Researcher: The target is a DUF2147 domain-containing protein from Sphingobacteriaceae, possibly just one domain of it. The binder is an antibody Fv, numbered sequentially along each chain. These are the sequences to start from.
Target: MKTFSKLITATLLILLMSRGLFAQSVNKADAVLGIFQSPEGDRKIEIYKDNDQYVGKLVAITAANGKAKVGTVVLKGFTFSKGTWQGKVYLPARNSEYPATLTLPDAATLTIKVKAGFLSQSKNWARVKPLY
Starting binder, heavy-chain then light-chain: VH: QVQLQQSDAELVKPGASVKISCKASGYTSTDDIIHWAKQKPEQGLEWIGYIDTNNGDTKYNEKFKGKATLTADKSSSTAYMQLNSLTSEDSAVYFCKRDSDPHWGQGTTLTVSS VL: DIQMTQSPASLSVSVGETVTITCRASENINKALAWYQQKQGKSPQLLVYAAELLADGVPSRFSGSGSGTQYSLKINSLQSEDFGSYYCQHALSPPSTFGGGTRLEIK

Backbone model:
Amino acid sequence: MKTFSKLITATLLILLMSRGLFAQSVNKADAVLGIFQSPEGDRKIEIYKDNDQYVGKLVAITAANGKAKVGTVVLKGFTFSKGTWQGKVYLPARNSEYPATLTLPDAATLTIKVKAGFLSQSKNWARVKPLY
Amino acid sequence: QVQLQQSDAELVKPGASVKISCKASGYTSTDDIIHWAKQKPEQGLEWIGYIDTNNGDTKYNEKFKGKATLTADKSSSTAYMQLNSLTSEDSAVYFCKRDSDPHWGQGTTLTVSS
Amino acid sequence: DIQMTQSPASLSVSVGETVTITCRASENINKALAWYQQKQGKSPQLLVYAAELLADGVPSRFSGSGSGTQYSLKINSLQSEDFGSYYCQHALSPPSTFGGGTRLEIK
Repeated sequence: MKTFSKLITATLLILLMSRGLFAQSVNKADAVLGIFQSPEGDRKIEIYKDNDQYVGKLVAITAANGKAKVGTVVLKGFTFSKGTWQGKVYLPARNSEYPATLTLPDAATLTIKVKAGFLSQSKNWARVKPLY
Repeated sequence: QVQLQQSDAELVKPGASVKISCKASGYTSTDDIIHWAKQKPEQGLEWIGYIDTNNGDTKYNEKFKGKATLTADKSSSTAYMQLNSLTSEDSAVYFCKRDSDPHWGQGTTLTVSS
Repeated sequence: DIQMTQSPASLSVSVGETVTITCRASENINKALAWYQQKQGKSPQLLVYAAELLADGVPSRFSGSGSGTQYSLKINSLQSEDFGSYYCQHALSPPSTFGGGTRLEIK
């Protein structure tokens, strides 16, 4: 009777701790996954996981111009740390890459921040499809 | 969209101090850095410094160390700039700007007159 | 400190003309440069950042270019609302400095 009762109690505590820790870890970093629309309304990107990094590709564009077309990877090598994703934005029209930061101020908004020196500019993209 | 609302124009005497506020409102990004600049009438712009409103970290243009003190109140989304020992050389319009936002505050005119 | 030399100081032009404003940095600023427009009695407004990227809502007649120490802002087919003052700013390292400005006036 004692041994059986102790085993049930220990198992329940382990399951509770595992669920809480697992859910918190998955929700934080993977929260960036999904489809987002540009503030101008002319582009959509899909953010997906590639190994241990987050990557974004164009999945819709109103007018292709030069090197910008569906399938072009525009968010490269993003890793999650301390509540933000750090990586690079690729701008096909300029054939240029810039350091960038992603944040989620809320579940519906992706902020993409591009840096040049100690000045930066941010744009807010709207979530179109949630993670599923 | 984020809007920056600065405090009203000030008319003060030489030797006084003034505290100019810059309040962020509306939907905000996670960018918490506020820059400050000075513009005298019919003249160019001077960068004063910035403050990270999240942790209080500051960086100053050496020219303004001792003249300007940047502070922030995270709970009210407000940055402050205090100007001390005012002289006529401090008469100017002072602007704030969030680092990642293309729009500046509307400006606060400071007139130091005896 | 990095000095920004902006030219011309003023320019008198007609609507429909093409205008180029230049900024020279005293050292390489690696495209850490912004351009602003300021109308009389108004706050500055960002036009270009990272030397070449247009800010949101800026008409395509504006363009920025340059690298190293030499940078330009170009306004094609000038419109009446484009008159005002223009400033460059480097952001490579503190302290940031602005160019002396260019006043663009209607002829």
How does this starting design sit on the target?

Modeller: In the model it covers target strand residues L91 to P99 and K113 to K123, with the loop at G117 and F118. Target F118 lies among heavy-chain H35, W47 and Y50 and light-chain A91, P94 and S96. Heavy-chain D99 and S100 hydrogen-bond along target S120 to S122. Charge pairs surround this: heavy-chain D31 with target K113, and light-chain E52 and D56 with target R94 and K123. The structures are modelled, and every effect on binding given here comes from a computed interface score, not from an experiment.

Researcher: Begin with light-chain Y49L. Y49 is a framework residue beside CDR-L2, touching target V114 and Q121. Does the replacement tend to improve or spoil binding?

Modeller: It is predicted to improve it, so L49 joins the parent sequence. L49 now contacts target A116, L119, S120 and Q121. A plausible reason is that a compact, greasy side chain suits the apolar A116 and L119 better than a tyrosine with its polar hydroxyl.

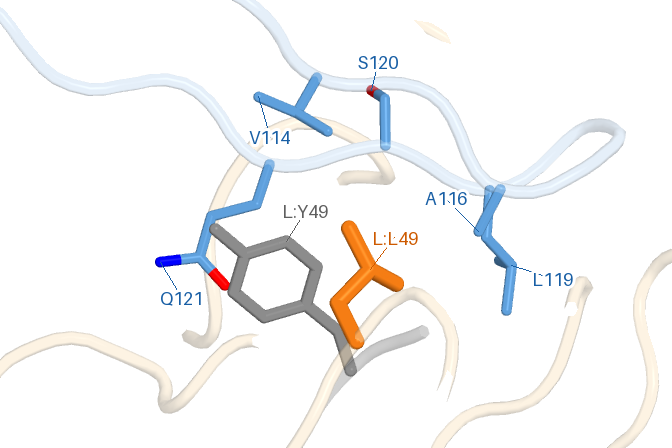
Light-chain Y49L, old side chain gray and new one orange, with target V114, A116, L119, S120 and Q121 in blue. Throughout, dashed lines are the polar contacts of just the one model drawn; the discussion ignores those that don't recur across predictions.

Researcher: Next door in CDR-L2, A50 rests against target Y98. Will the target be bound less tightly after light-chain A50L?

Modeller: Yes, far less tightly by prediction, so A50 stays. L50 keeps Y98 and adds target A116, while heavy-chain S100 gains a hydrogen bond to S122. Light-chain E52 loses one to S96, but that seems a small loss beside so large a drop. The contacts don't really explain this result.

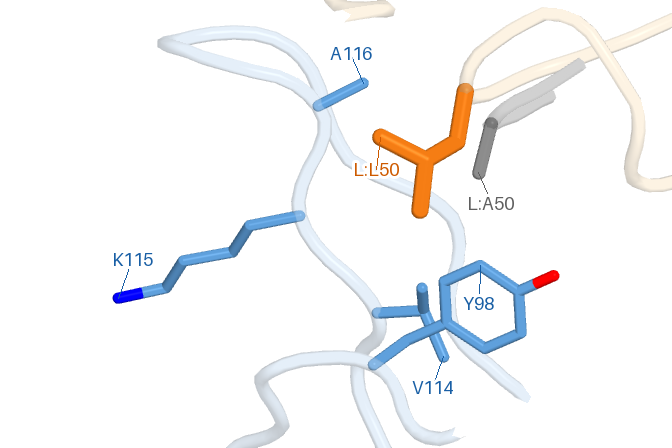
Light-chain A50L beside target Y98, V114, K115 and A116.

Researcher: Assume light-chain L54T were introduced. L54, also in CDR-L2, only grazes target Q121 and K123. Is binding predicted to drop?

Modeller: No, it is predicted to stay about level, and L54 is kept. T54 still grazes Q121 and no longer reaches K123. With so little contact to begin with, exchanging a greasy side chain for a small polar one probably has little to act on.

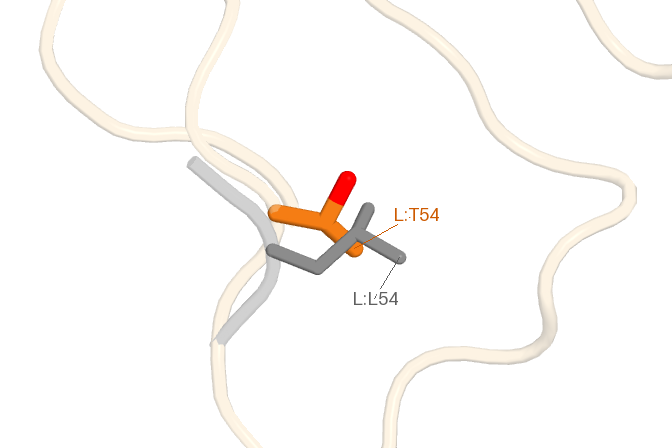
Light-chain L54T, with no target residue close enough to be drawn.

Researcher: Now the heavy-chain. D99 in CDR-H3 lies against target L119 and S120, and its side chain hydrogen-bonds to S120, including that residue's backbone. Would D99P improve binding or spoil it?

Modeller: The prediction is that it spoils it badly, and D99 remains. The mutant has no reliably placed pose, so its new contacts can't be read. Proline has no polar side chain to replace aspartate's hydrogen bonds to S120, which probably accounts for at least part of the loss.

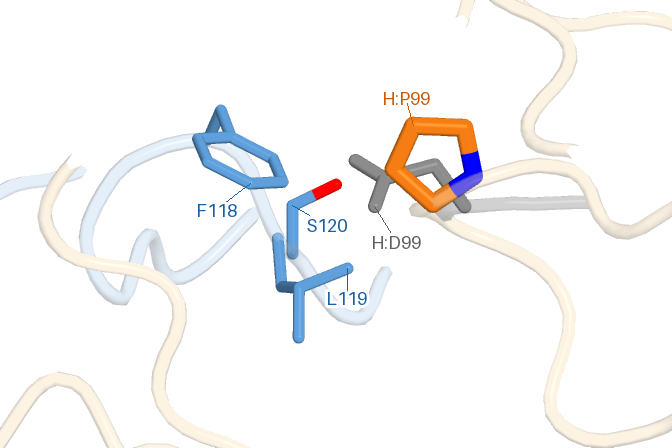
Heavy-chain D99P beside target F118, L119 and S120.

Researcher: Light-chain S93 in CDR-L3 sits at the fringe of target F118. Will S93A leave the target less tightly bound?

Modeller: No, about equally tightly, as predicted, and S93 stays in the parent sequence. A93 sits at the same fringe of F118. The serine hydroxyl made no listed bond to the target, so removing it likely costs nothing there.

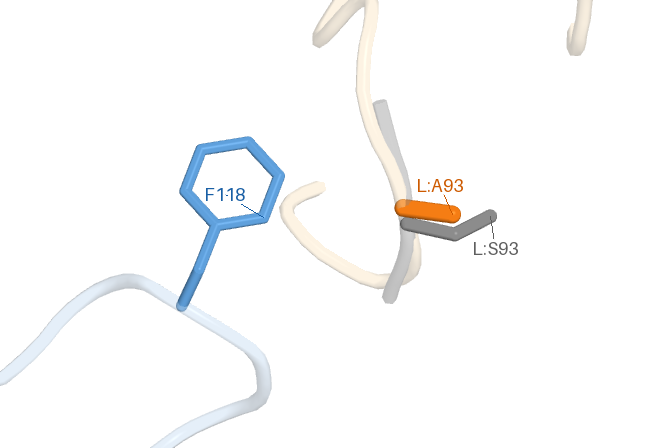
Light-chain S93A beside target F118.

Researcher: Three positions along the same loop, S96 packs directly against F118. Suppose light-chain S96W were introduced. Is binding expected to fall?

Modeller: Yes, it is predicted to fall steeply, so S96 stays. The model finds no trustworthy placement for this mutant, and W96 has no contacts worth quoting. Tryptophan is far larger than serine, and there may be no room for it against F118.

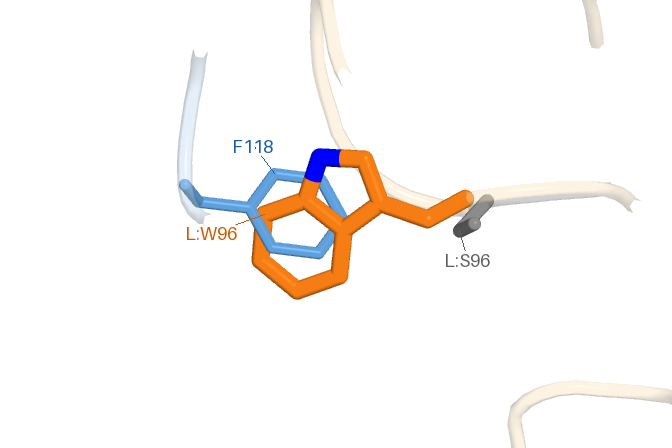
Light-chain S96W laid onto the earlier design's pose, beside target F118.

Researcher: Return to light-chain position 50, where A50 touches target Y98. Does A50P tend to improve or spoil binding?

Modeller: It is predicted to improve it, and P50 enters the parent sequence alongside L49. P50 contacts target Y98, V114 and A116. Nearby, light-chain K31 now meets Y98, A32 meets A116, and the backbone of L49 hydrogen-bonds to Q121. Some contacts go: heavy-chain D99 with S120, light-chain L53 with Y98, and D56 with K123. Proline's rigid, apolar ring may suit this patch. Greasy contact alone can't be the whole story, because leucine also reached A116 and fared far worse.

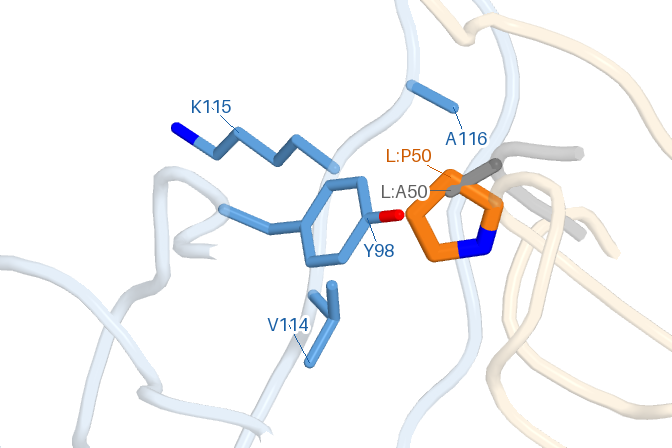
Light-chain A50P beside target Y98, V114, K115 and A116.

Researcher: Two light-chain replacements together: L49I/A55R. L49 covers target A116, L119, S120 and Q121, with a backbone hydrogen bond to Q121. A55, in CDR-L2, skims Q121 and K123. Will this mutant hold the target less tightly?

Modeller: Yes, less tightly by prediction, and neither replacement is kept. I49 keeps L119, Q121 and the backbone bond but gives up A116 and S120. R55 only skims Q121. Light-chain D56 gains a salt bridge with K123, while heavy-chain D99 and S100 lose hydrogen bonds to S120 and S122. Isoleucine's branched shape may fill the space less well than leucine, but the two changes came together, so the blame can't be divided.

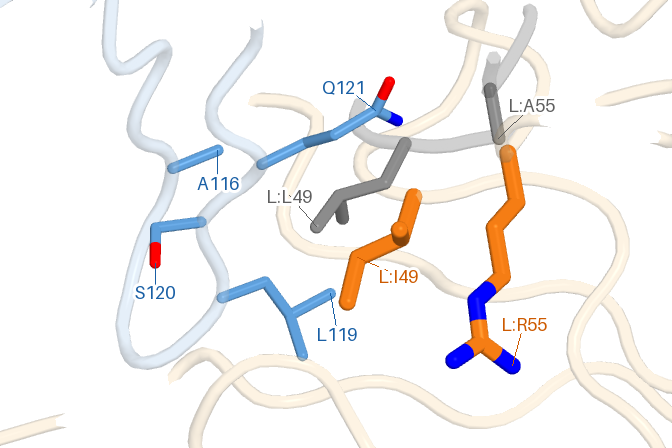
Light-chain L49I/A55R beside target A116, L119, S120 and Q121.

Researcher: Another light-chain pair: P50A/A55L. P50 touches target Y98, V114 and A116, and A55 again just skims Q121 and K123. Is binding predicted to drop?

Modeller: Yes, predicted to drop a long way, so P50 and A55 both stay. A50 holds only Y98, though L55 does settle against Q121. Light-chain K31 loses Y98, A32 loses A116, and L49 loses its backbone bond to Q121. The smaller alanine presumably leaves V114 and A116 uncovered, but this pair alone can't show which replacement does the harm.

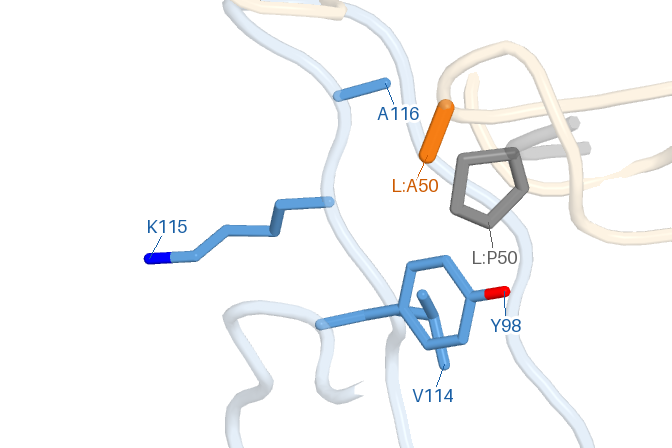
The P50A half of light-chain P50A/A55L, beside target Y98, V114, K115 and A116.

Researcher: Light-chain A34 in CDR-L1 has no steady contact with the target. Would A34D help or hurt?

Modeller: It is predicted to hurt severely, and A34 is retained. D34 has no dependable pose, so no contacts can be compared. One guess is that a charged side chain is poorly tolerated where a small apolar one sat, but the contacts themselves give no explanation.

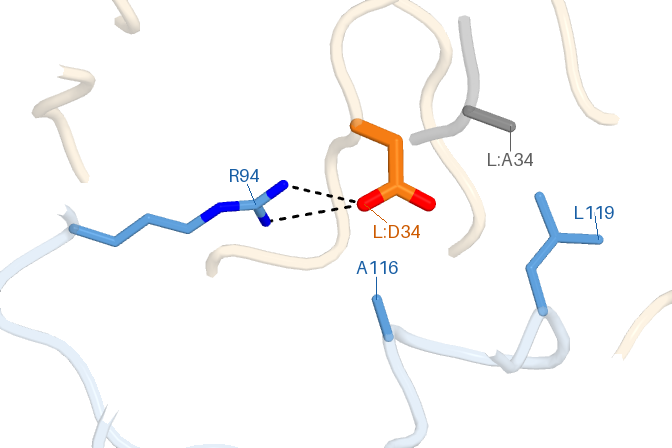
Light-chain A34D, with target R94, A116 and L119 the nearest residues drawn.

Researcher: In the same loop, A32 rests on target A116. Will light-chain A32Y weaken the hold on the target?

Modeller: No, the hold is predicted to be tighter, and Y32 is carried forward with L49 and P50. Y32 spans target A116 and G117, and light-chain D56 regains its contact with K123. The larger aromatic side chain probably covers more of the surface than alanine could.

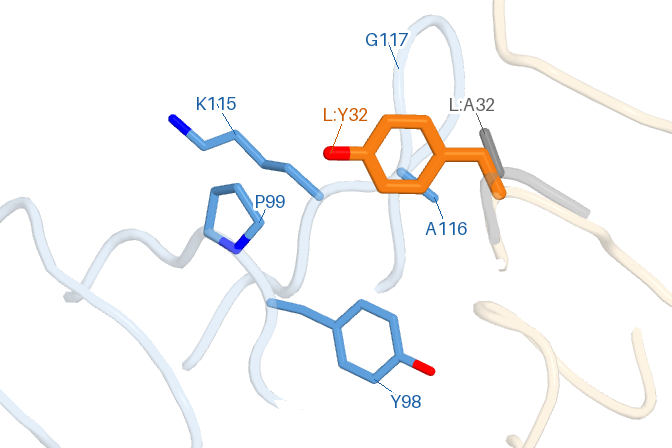
Light-chain A32Y beside target Y98, P99, K115, A116 and G117.

Researcher: With Y32 in place, take light-chain P50A by itself. P50 still touches target Y98, V114 and A116. Should binding drop?

Modeller: Yes, it is predicted to drop by a large margin, so P50 stays. A50 again keeps only Y98. Light-chain E52 and L53 pick up Y98, and G64 gains a backbone hydrogen bond to R94. Against that, K31 loses Y98, and L49 loses its backbone bond to Q121. Here the loss belongs to position 50 alone, and the likely cause is the missing apolar cover over V114 and A116.

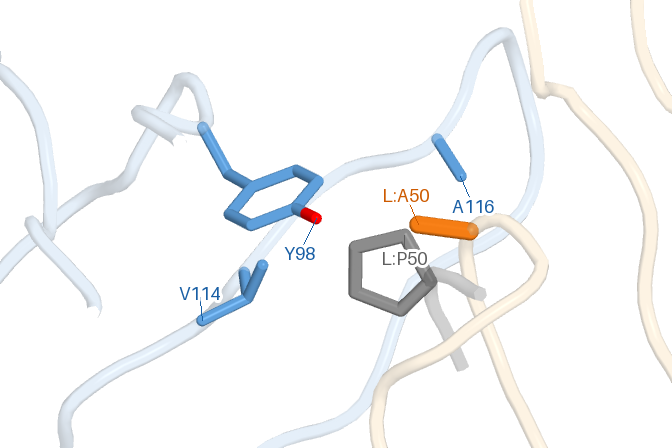
Light-chain P50A, tested alone, beside target Y98, V114 and A116.

Researcher: Now one replacement in each chain: heavy-chain K97S with light-chain L92F. K97, in CDR-H3, has no steady target contact, and L92, in CDR-L3, brushes F118. Does the pair improve binding or spoil it?

Modeller: It is predicted to improve it, and both S97 and F92 join the parent sequence. Neither gains a notable contact: S97 still has none, and F92 still brushes F118. What shifts is CDR-H3. The backbones of D99 and D101 now hydrogen-bond to the backbone of target S120, and S100 bonds to S120 as well. In exchange, D99 loses its L119 contact and its earlier bond to S120, and S100 loses its backbone bond with S122. The gain may come from this rearrangement, but neither replacement can be credited separately.

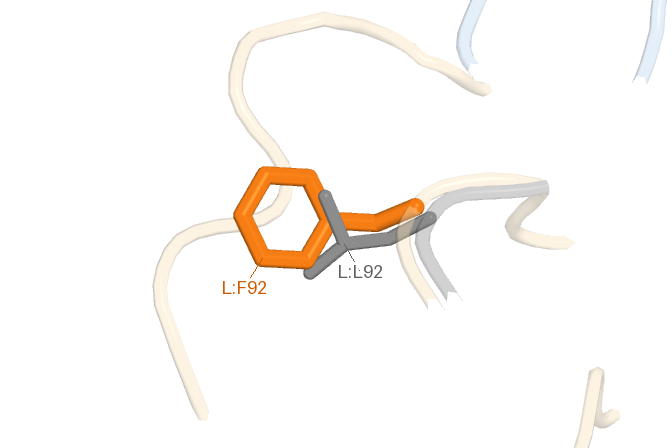
Light-chain L92F, with no target residue close enough to be drawn.

Researcher: Back to light-chain L49, which now covers target A116, L119 and S120 and keeps its backbone bond to Q121. Will L49K bind less tightly?

Modeller: Yes, much less tightly by prediction, and L49 stays. K49 touches L119, S120 and Q121, and its side chain even hydrogen-bonds to the backbone of S120, but contact with A116 is gone. The backbone bonds from heavy-chain D99 and D101 to S120 vanish too. A positive charge is probably a poor match for the apolar A116 and L119, and one new hydrogen bond doesn't make up for it.

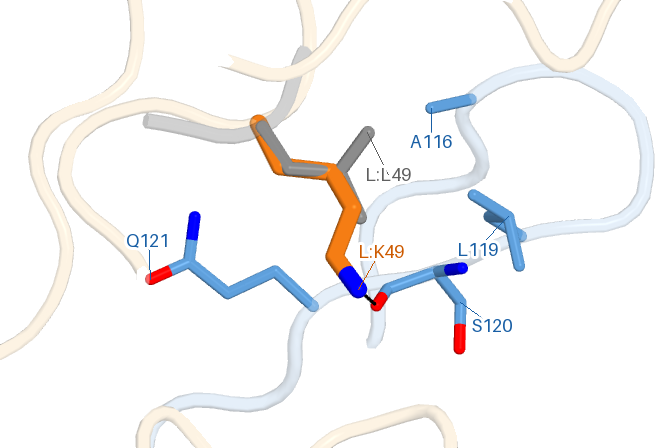
Light-chain L49K beside target A116, L119, S120 and Q121.

Researcher: Last, the same residue with a small polar side chain. Assume light-chain L49S were introduced. Would binding be expected to drop?

Modeller: Yes, it is predicted to drop sharply, leaving the parent sequence unchanged. S49 keeps the backbone bond to Q121 but loses A116, L119 and S120. Heavy-chain D99 regains L119, and D101 gains a hydrogen bond to S122, without rescuing the mutant. The backbone bond evidently isn't enough; the greasy side chain seems to matter.

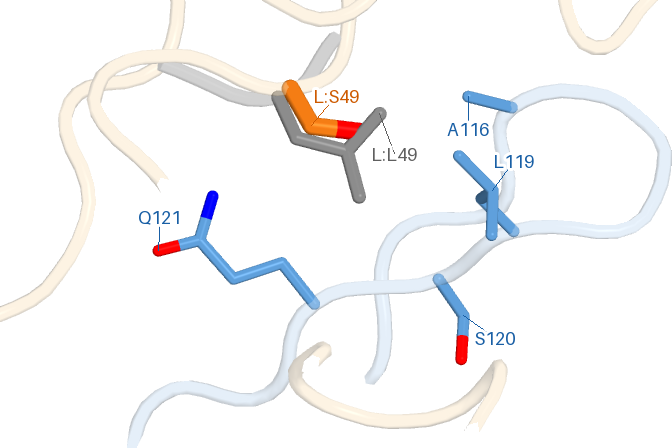
Light-chain L49S beside target A116, L119, S120 and Q121.

Researcher: Which design comes out best overall?

Modeller: The parent sequence as it now stands, carrying light-chain A32Y, Y49L, A50P and L92F and heavy-chain K97S. It is predicted to bind far better than the starting design.
Final binder, heavy-chain then light-chain: VH: QVQLQQSDAELVKPGASVKISCKASGYTSTDDIIHWAKQKPEQGLEWIGYIDTNNGDTKYNEKFKGKATLTADKSSSTAYMQLNSLTSEDSAVYFCSRDSDPHWGQGTTLTVSS VL: DIQMTQSPASLSVSVGETVTITCRASENINKYLAWYQQKQGKSPQLLVLPAELLADGVPSRFSGSGSGTQYSLKINSLQSEDFGSYYCQHAFSPPSTFGGGTRLEIK

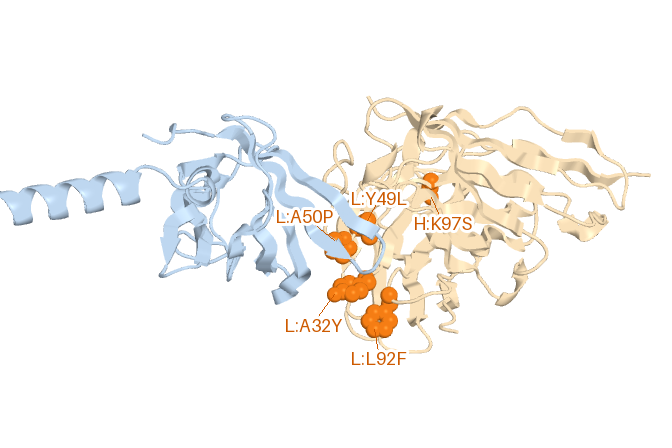
The whole final complex, target pale blue and binder pale orange, with the side chains that differ from the start as orange spheres.

Researcher: What does this target want from a binder?

Modeller: The predictions favor an apolar light-chain centre over target Y98, V114, A116 and L119. Position 49 wants leucine: tyrosine, lysine and serine all do worse, and isoleucine did worse in a pair. Position 50 wants proline, since alanine and leucine both fall short, so shape seems to count as well as greasiness. Position 32 gains from a broad aromatic such as tyrosine.

Around that centre, polar groups do the work. Heavy-chain D99 is best kept, with CDR-H3 hydrogen-bonding to S120. Light-chain E52 and D56 are sensible acids to keep near target R94 and K123, though neither was varied.

The predictions advise against bulk at light-chain S96, where tryptophan fails against F118, and against an acid at A34. Light-chain L54 and S93 look tolerant of the one change tried at each. The benefit of S97 with F92 is predicted only for the pair, so each still needs testing alone.